The target is the MD-2-related lipid-recognition domain-containing protein of Diploptera punctata.

Target sequence: MKGNFSAFLVAILTGLSSVKATPYEVCTSPDFPEPADLRVTDCEETPCNFHRGKDVYAEVDFMPPQDMTKLTPWVQATVLGGTVNYTLPEQDGCKTLKEGQECPLKKDEKYTFVLDLPILKAYPKVSLFVQLTLLDGDTQEAVACFKIEGKVK

Starting binder sequence: GEDIEFDEEFMEDFFEEFRHLDPNQKEFAMEMMMLMLRDLLENGAEEDEELQELIQEFIRRFFRLLMNQ

Backbone model:
């Protein structure tokens, strides 16, 4: 009854709970609020390795400063002195919250936004900064923002 | 500056993938490529004849790709 199958399930659950915080840069000019936590898969120190042909997966904890009904993610890449917007396939952030979470969001409660960024083979092998800004979709107020450095490989 | 890997391997990866991208992905990849080309031209292509030839070949293939879409 306590065979390899049971140990395997425990290891999976324990591994999920052991995802560590990723260091990030705060957003300035304008100053936007920090997330409550950032966890980029396979990235405990920056620059993160962004492997062409694979997705970058991140969880972003945040606490809304007010009740919110709409959540809008805004992704930007800064590379070689230029800034490029990236349009996520799903632009309704309420649909990409962690399982079991949904809008409307309550003030000061913690929610987790899930970021999934495909890194394409058509991308140049350069360093870049990825900025995610989470916006209240009604007021356009930023409720969480971070920048992380990555190296495309 | 930054050490950019621009060689025939990158060119083949770019062209193999680019034509299959959706419009948003194409727009983003093209903007990133334009920034890369600008940096290469500003920071070293003047005295690197081999790099100049690679850039010219990349541009010719890119325009041919756009004409065939």
């Amino acid at each position: 009854m306590k065979g390899n199958f049971s140990a395997f399930l425990v290891a999976i659950l324990t591994g999920l709970s052991s995802v560590k915080a990723t260091p990030y840069e705060v957003c300035t000019s304008p100053d936007f609020p920090e997330p409550a936590d950032l966890r980029v898969t396979d990235c405990e120190e920056t620059p993160c390795n962004f492997h062409r042909g694979k997705d970058v997966y991140a969880e972003v904890d945040f606490m809304p400063p007010q009740d919110m009904t709409k959540l809008t993610p805004w992704v930007q890449a800064t590379v070689l002195g230029g800034t490029v917007n990236y349009t996520l396939p799903e632009q309704d952030g309420c649909k990409t919250l962690k399982e079991g979470q949904e809008c409307p969001l309550k003030k000061d409660e913690k929610y987790t936004f899930v970021l999934d960024l495909p890194i394409l083979k058509a991308y140049p092998k350069v360093s870049l900064f990825v900025q995610l800004t989470l916006l209240d979709g009604d007021t356009q107020e930023a409720v969480a923002c971070f920048k992380i450095e990555g190296k495309v490989k | 500056g930054e050490d950019i890997e621009f060689d025939e391997e990158f060119m083949e990866d770019f062209f193999e993938e680019f034509r299959h991208l959706d419009p948003n992905q194409k727009e983003f990849a093209m903007e990133m490529m334009m920034l890369m080309l600008r940096d290469l031209l500003e920071n070293g292509a003047e005295e690197d004849e081999e790099l100049q030839e690679l850039i010219q070949e990349f541009i010719r293939r890119f325009f041919r790709l756009l004409m065939n879409q």

All structures and binding effects here come from computation, and none from measurement.

Problem: Is predicted binding lower or higher after substituting F to L at position 14, in the binder's first helix?

Solution: Much lower. Both side chains rest against the target's A122, but leucine is smaller and may fill the space less well than the aromatic ring. The mutant also loses the salt bridge from binder D13 to target R52, which suggests that the change disturbs the helix's fit.

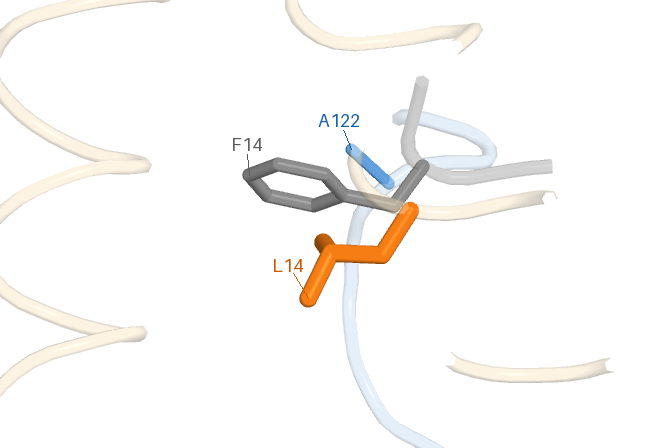
F to L at position 14 beside target A122, with the old side chain in gray, the new one in orange and the target in blue. The close-ups each come from a single predicted structure, whose polar contacts are dashed; the text goes by what most predictions agree on, which may be fewer bonds.

Problem: How would you describe the predicted impact of F to Y at position 28, in the binder's second helix?

Solution: Negative. F28 nestles among the target's A77, V84, N85, Y86 and Y123. Tyrosine loses A77 while keeping the others, so its added hydroxyl probably fits poorly in this largely nonpolar site.

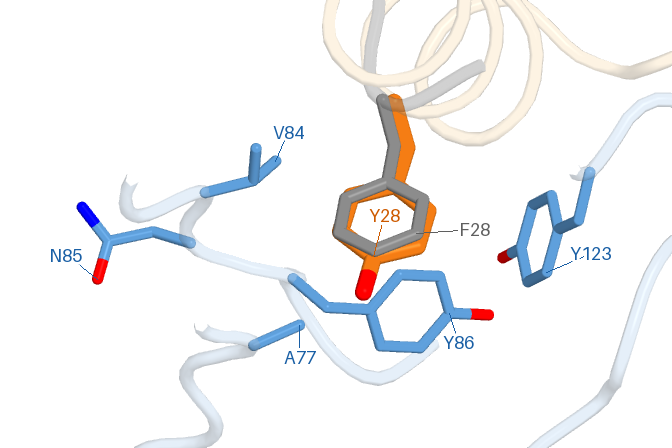
F to Y at position 28, with target A77, V84, N85, Y86 and Y123.

Problem: Should L to K at position 21, in the loop between the binder's first two helices, bind worse than the best design so far?

Solution: Yes, it is predicted to bind worse. Lysine still reaches the target's L120, but a flexible chain with a charged tip is probably a poorer partner for that hydrophobic residue than another leucine.

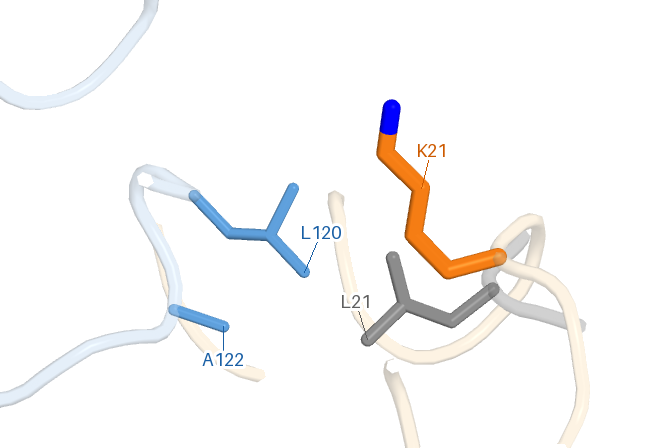
L to K at position 21, with target L120 and A122.

Problem: Does R to E at position 38, in the binder's second helix, at least match the best design so far?

Solution: Yes, it is predicted to match it, without a gain that would carry it forward. R38 donates a hydrogen bond to the backbone of target L80, whereas glutamate makes no lasting contact. Binder E2 also lets go of target V126 and S127. These interactions appear dispensable.

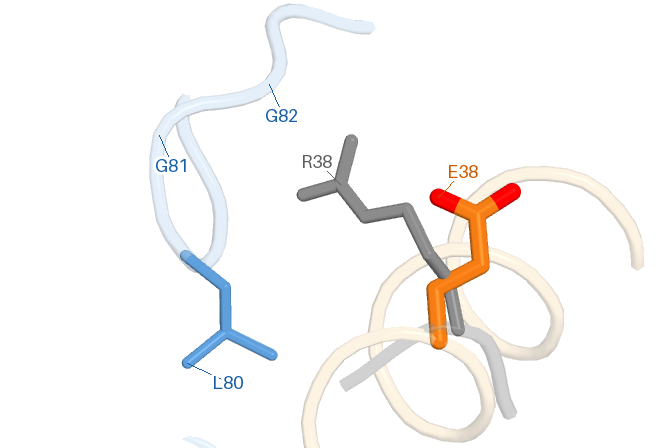
R to E at position 38, with target L80, G81 and G82.

Problem: What consequence does E to Q at position 31, in the binder's second helix, have for binding?

Solution: Essentially none is predicted, and E31 stays. Both residues lie against the target's V84. They are nearly the same shape, so this contact likely depends on their shared carbon chain more than on charge.

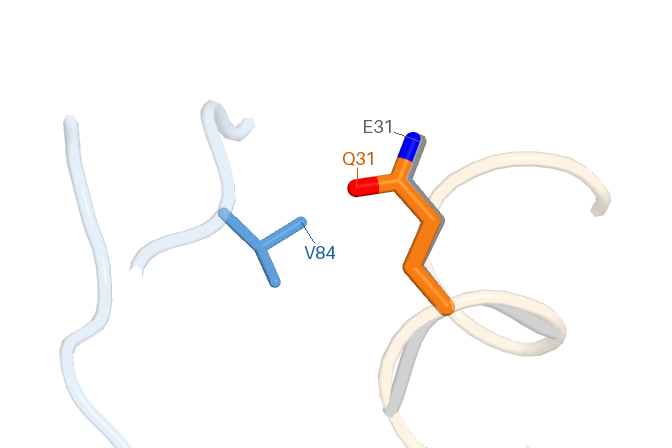
E to Q at position 31, with target V84.

Problem: Is M to K at position 30, in the binder's second helix, an improvement or a regression?

Solution: A predicted regression. Neither residue has a persistent contact with the target, so the contacts do not explain it. Lysine might unsettle the binder's own fold, or its charge might be unfavorable at a distance.

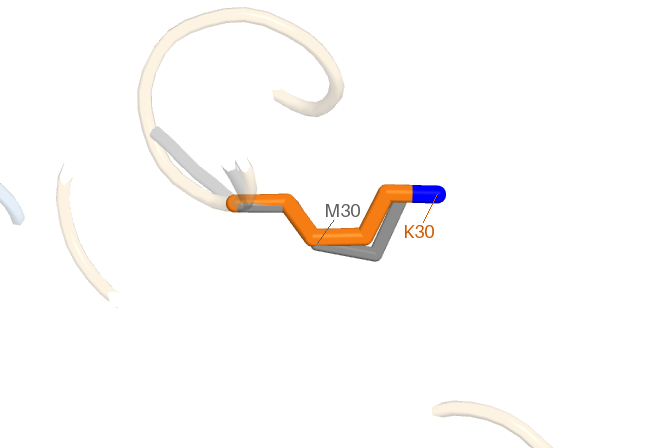
M to K at position 30, with no target residue near enough to draw.

Problem: Is predicted binding lower or higher after Q to E at position 25, in the binder's second helix?

Solution: Higher, and this mutant becomes the best design so far. Glutamate keeps glutamine's contact with target L120. Elsewhere, binder E5 gains a backbone-to-backbone hydrogen bond with target K125, while binder E2 releases target V126 and S127. The added negative charge may suit a surface bearing K121 and K125, although E25 forms no salt bridge itself.

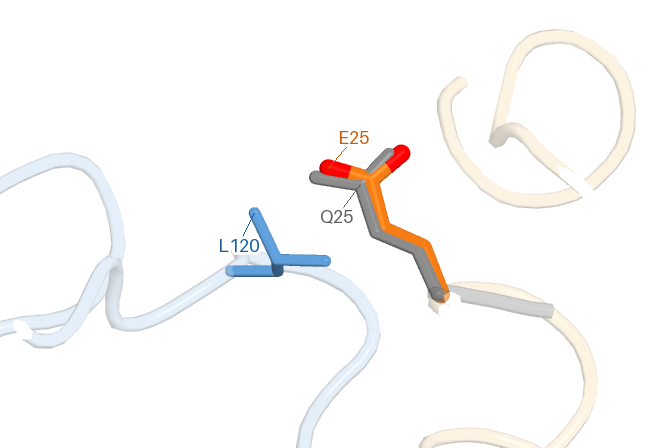
Q to E at position 25, with target L120.

Problem: How would you describe the predicted impact of L to M at position 21, in the loop between the binder's first two helices?

Solution: Negative. Methionine still meets target L120, but binder E25 no longer does, and binder E5 and E9 lose their backbone hydrogen bond and salt bridge, respectively, to target K125. Since methionine is nonpolar too, leucine's branched shape seems to matter as well as its hydrophobicity.

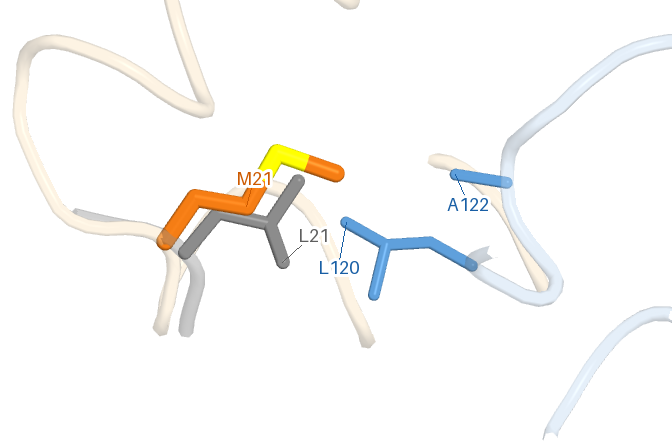
L to M at position 21, with target L120 and A122.

Problem: Should D to N at position 7, in the loop before the binder's first helix, bind worse than the best design so far?

Solution: Yes, weaker binding is expected. D7 only grazes target K125, and asparagine loses even that. The backbone hydrogen bond from binder E5 and the salt bridge from binder E9 to that lysine also disappear. The aspartate's charge plausibly helps hold this acidic stretch around K125.

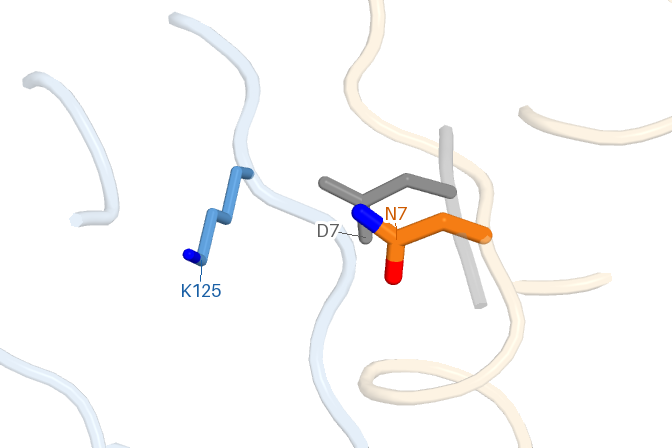
D to N at position 7, with target K125.

Problem: Does N to D at position 24, near the start of the binder's second helix, at least match the best design so far?

Solution: Yes, it is predicted to surpass it, and D24 is carried forward alongside E25. Both side chains touch target T87, and binder M36 gains a contact with target V126. Aspartate often stabilizes a helix's first turn and also adds negative charge. Either could help, though the contacts do not settle the cause.

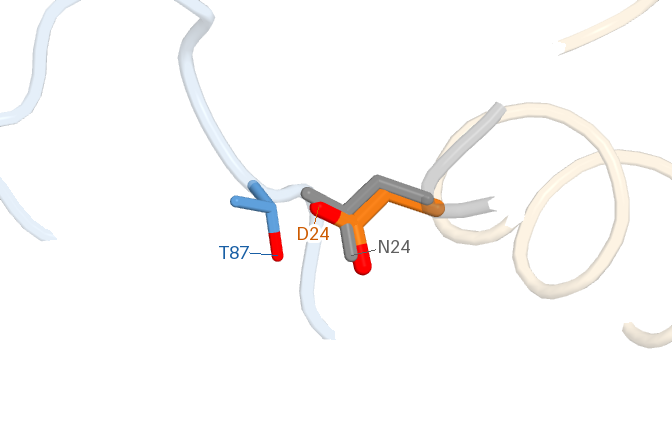
N to D at position 24, with target T87.

Problem: What consequence does I to L at position 4, in the binder's N-terminal loop, have for binding?

Solution: Practically none is predicted, so I4 remains. Isoleucine touches target L80 and V126, while leucine keeps only V126, and binder M36 loses its own contact with that valine. This hydrophobic patch seems to tolerate some rearrangement.

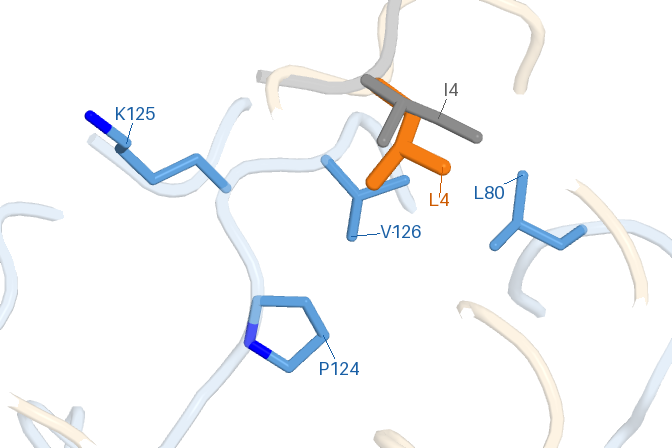
I to L at position 4, with target L80, P124, K125 and V126.

Problem: Is M to L at position 32, in the binder's second helix, an improvement or a regression?

Solution: Neither; it is predicted to perform on par, and M32 is retained. Both side chains sit against the target's V79, Y123 and P124. This nonpolar site apparently accepts either a straight or a branched chain of similar size.

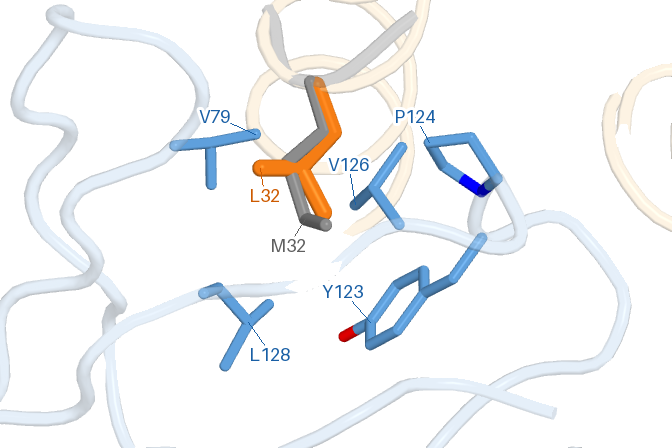
M to L at position 32, with target V79, Y123, P124, V126 and L128.

Problem: Is predicted binding lower or higher after D to Y at position 13, in the binder's first helix?

Solution: Much lower. D13 forms a salt bridge with target R52 and leans against target K121. Tyrosine keeps the K121 contact but has no charge to pair with the arginine. Binder E5 and D7 also lose their hold on target K125, so the cost may extend beyond the missing bridge.

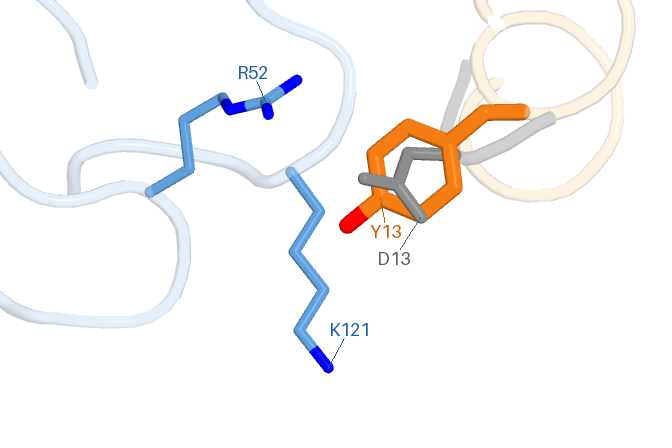
D to Y at position 13, with target R52 and K121.

Problem: How would you describe the predicted impact of D to G at the same position, 13, in the binder's first helix?

Solution: Strongly negative. Glycine reaches neither R52 nor K121 on the target. Binder D7 and E9 lose their salt bridges to target K125, though E5 gains one. Glycine may also loosen the helix, but with both a bulky and a tiny replacement faring badly, the missing negative charge is the likeliest shared cause.

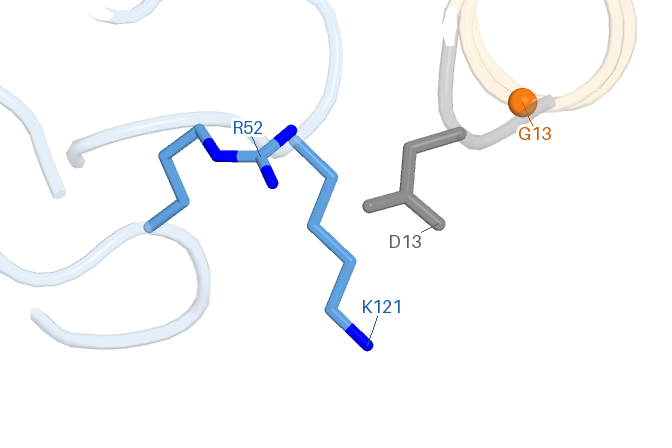
D to G at position 13, with target R52 and K121.

Problem: Should L to R at position 21, in the loop between the binder's first two helices, bind worse than the best design so far?

Solution: Yes, far worse by prediction. Arginine still touches target L120, but the interactions around target K125 shift, with binder D7 and E9 losing their salt bridges. Lysine, methionine and arginine are all longer and more flexible than leucine, which suggests a preference for its compact shape. Positive charge near target K121 may add a further penalty.

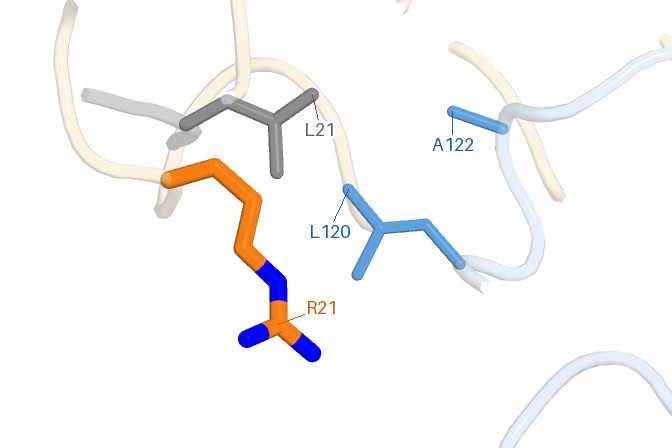
L to R at position 21, with target L120 and A122.

Problem: Does L to V at position 35, in the binder's second helix, at least match the best design so far?

Solution: No, it is predicted to fall short. L35 covers target G82, whereas valine touches V79 and L80 instead. Glycine has no side chain, so leucine's longer reach may give a closer fit there. Valine is also less favorable in a helix.

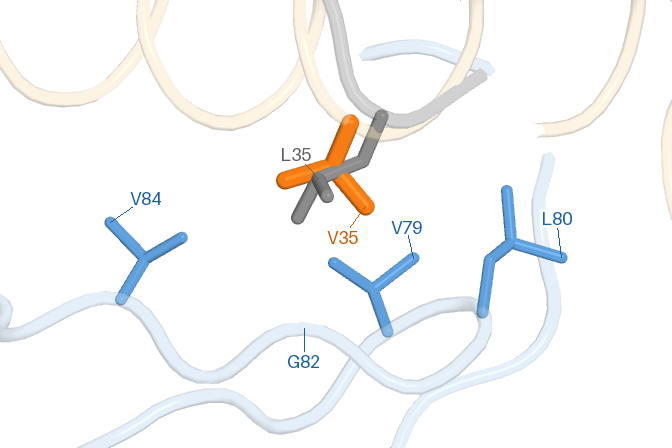
L to V at position 35, with target V79, L80, G82 and V84.

Problem: What consequence does E to D at position 5, in the binder's N-terminal loop, have for binding?

Solution: Binding is predicted to be essentially unchanged, and E5 stays. Both residues lie against target K125 and make a backbone-to-backbone hydrogen bond with it. Shortening the side chain preserves that bond and the negative charge, which probably explains the tolerance.

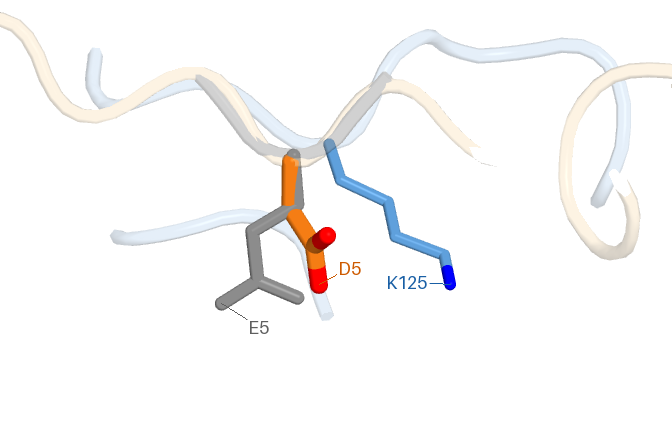
E to D at position 5, with target K125.

Problem: Is D to Q at position 3, in the binder's N-terminal loop, an improvement or a regression?

Solution: A predicted regression. D3 only brushes the target's K125, V126 and S127, and glutamine makes no lasting contact. Binder E5 loses its backbone hydrogen bond to K125, and binder M36 loses V126. The aspartate may help position the loop through its attraction to nearby lysines.

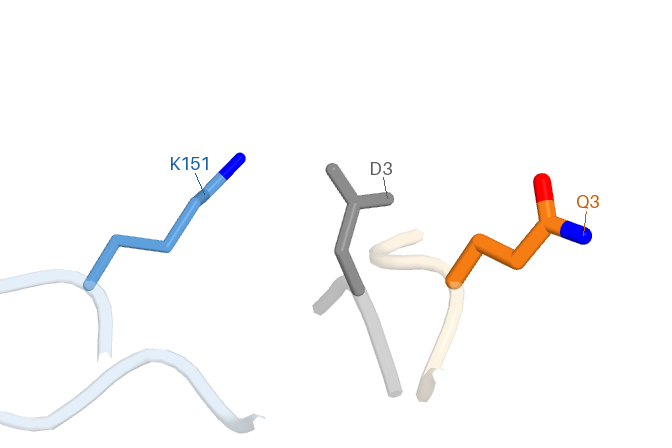
D to Q at position 3, with target K151.

The best design overall carries Q to E at position 25 and N to D at position 24. It is predicted to bind far better than the starting design, with a confidently modelled interface.

Final binder sequence: GEDIEFDEEFMEDFFEEFRHLDPDEKEFAMEMMMLMLRDLLENGAEEDEELQELIQEFIRRFFRLLMNQ

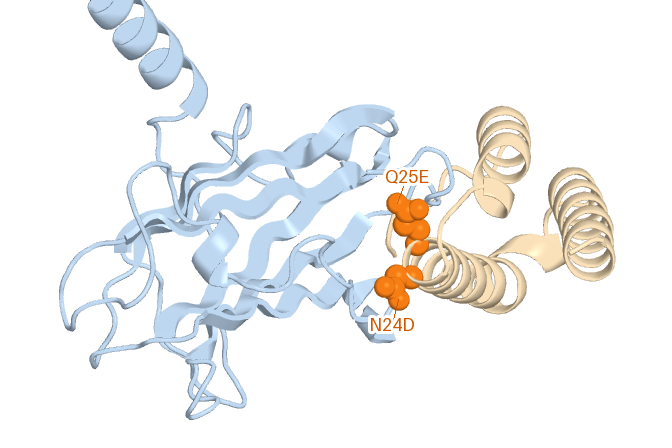
The final complex, with the target in pale blue, the binder in pale orange and the side chains that differ from the start as orange spheres.

For this target, the predictions favor a fitted hydrophobic face with acidic residues around it. On the binder, that means phenylalanine at 14 against target A122, phenylalanine at 28 in the site including A77, V84 and Y123, leucine at 21 against L120, and leucine at 35 over G82. Position 32 accepts methionine or leucine, and position 4 isoleucine or leucine.

Among the binder's acidic residues, the predictions most strongly favor aspartate at 13, paired with target R52. They also favor aspartate at 3 and 7 near target K125, and D24 and E25 over their neutral counterparts. Either acid serves at 5. Charge is not decisive everywhere, since neutralizing E31 or reversing the charge of R38 makes little predicted difference.

The changes to avoid, by these predictions, are shrinking binder F14 or L35, adding a hydroxyl to F28, putting a long flexible chain at 21 or lysine at 30, and removing the negative charge at 3, 7 or 13.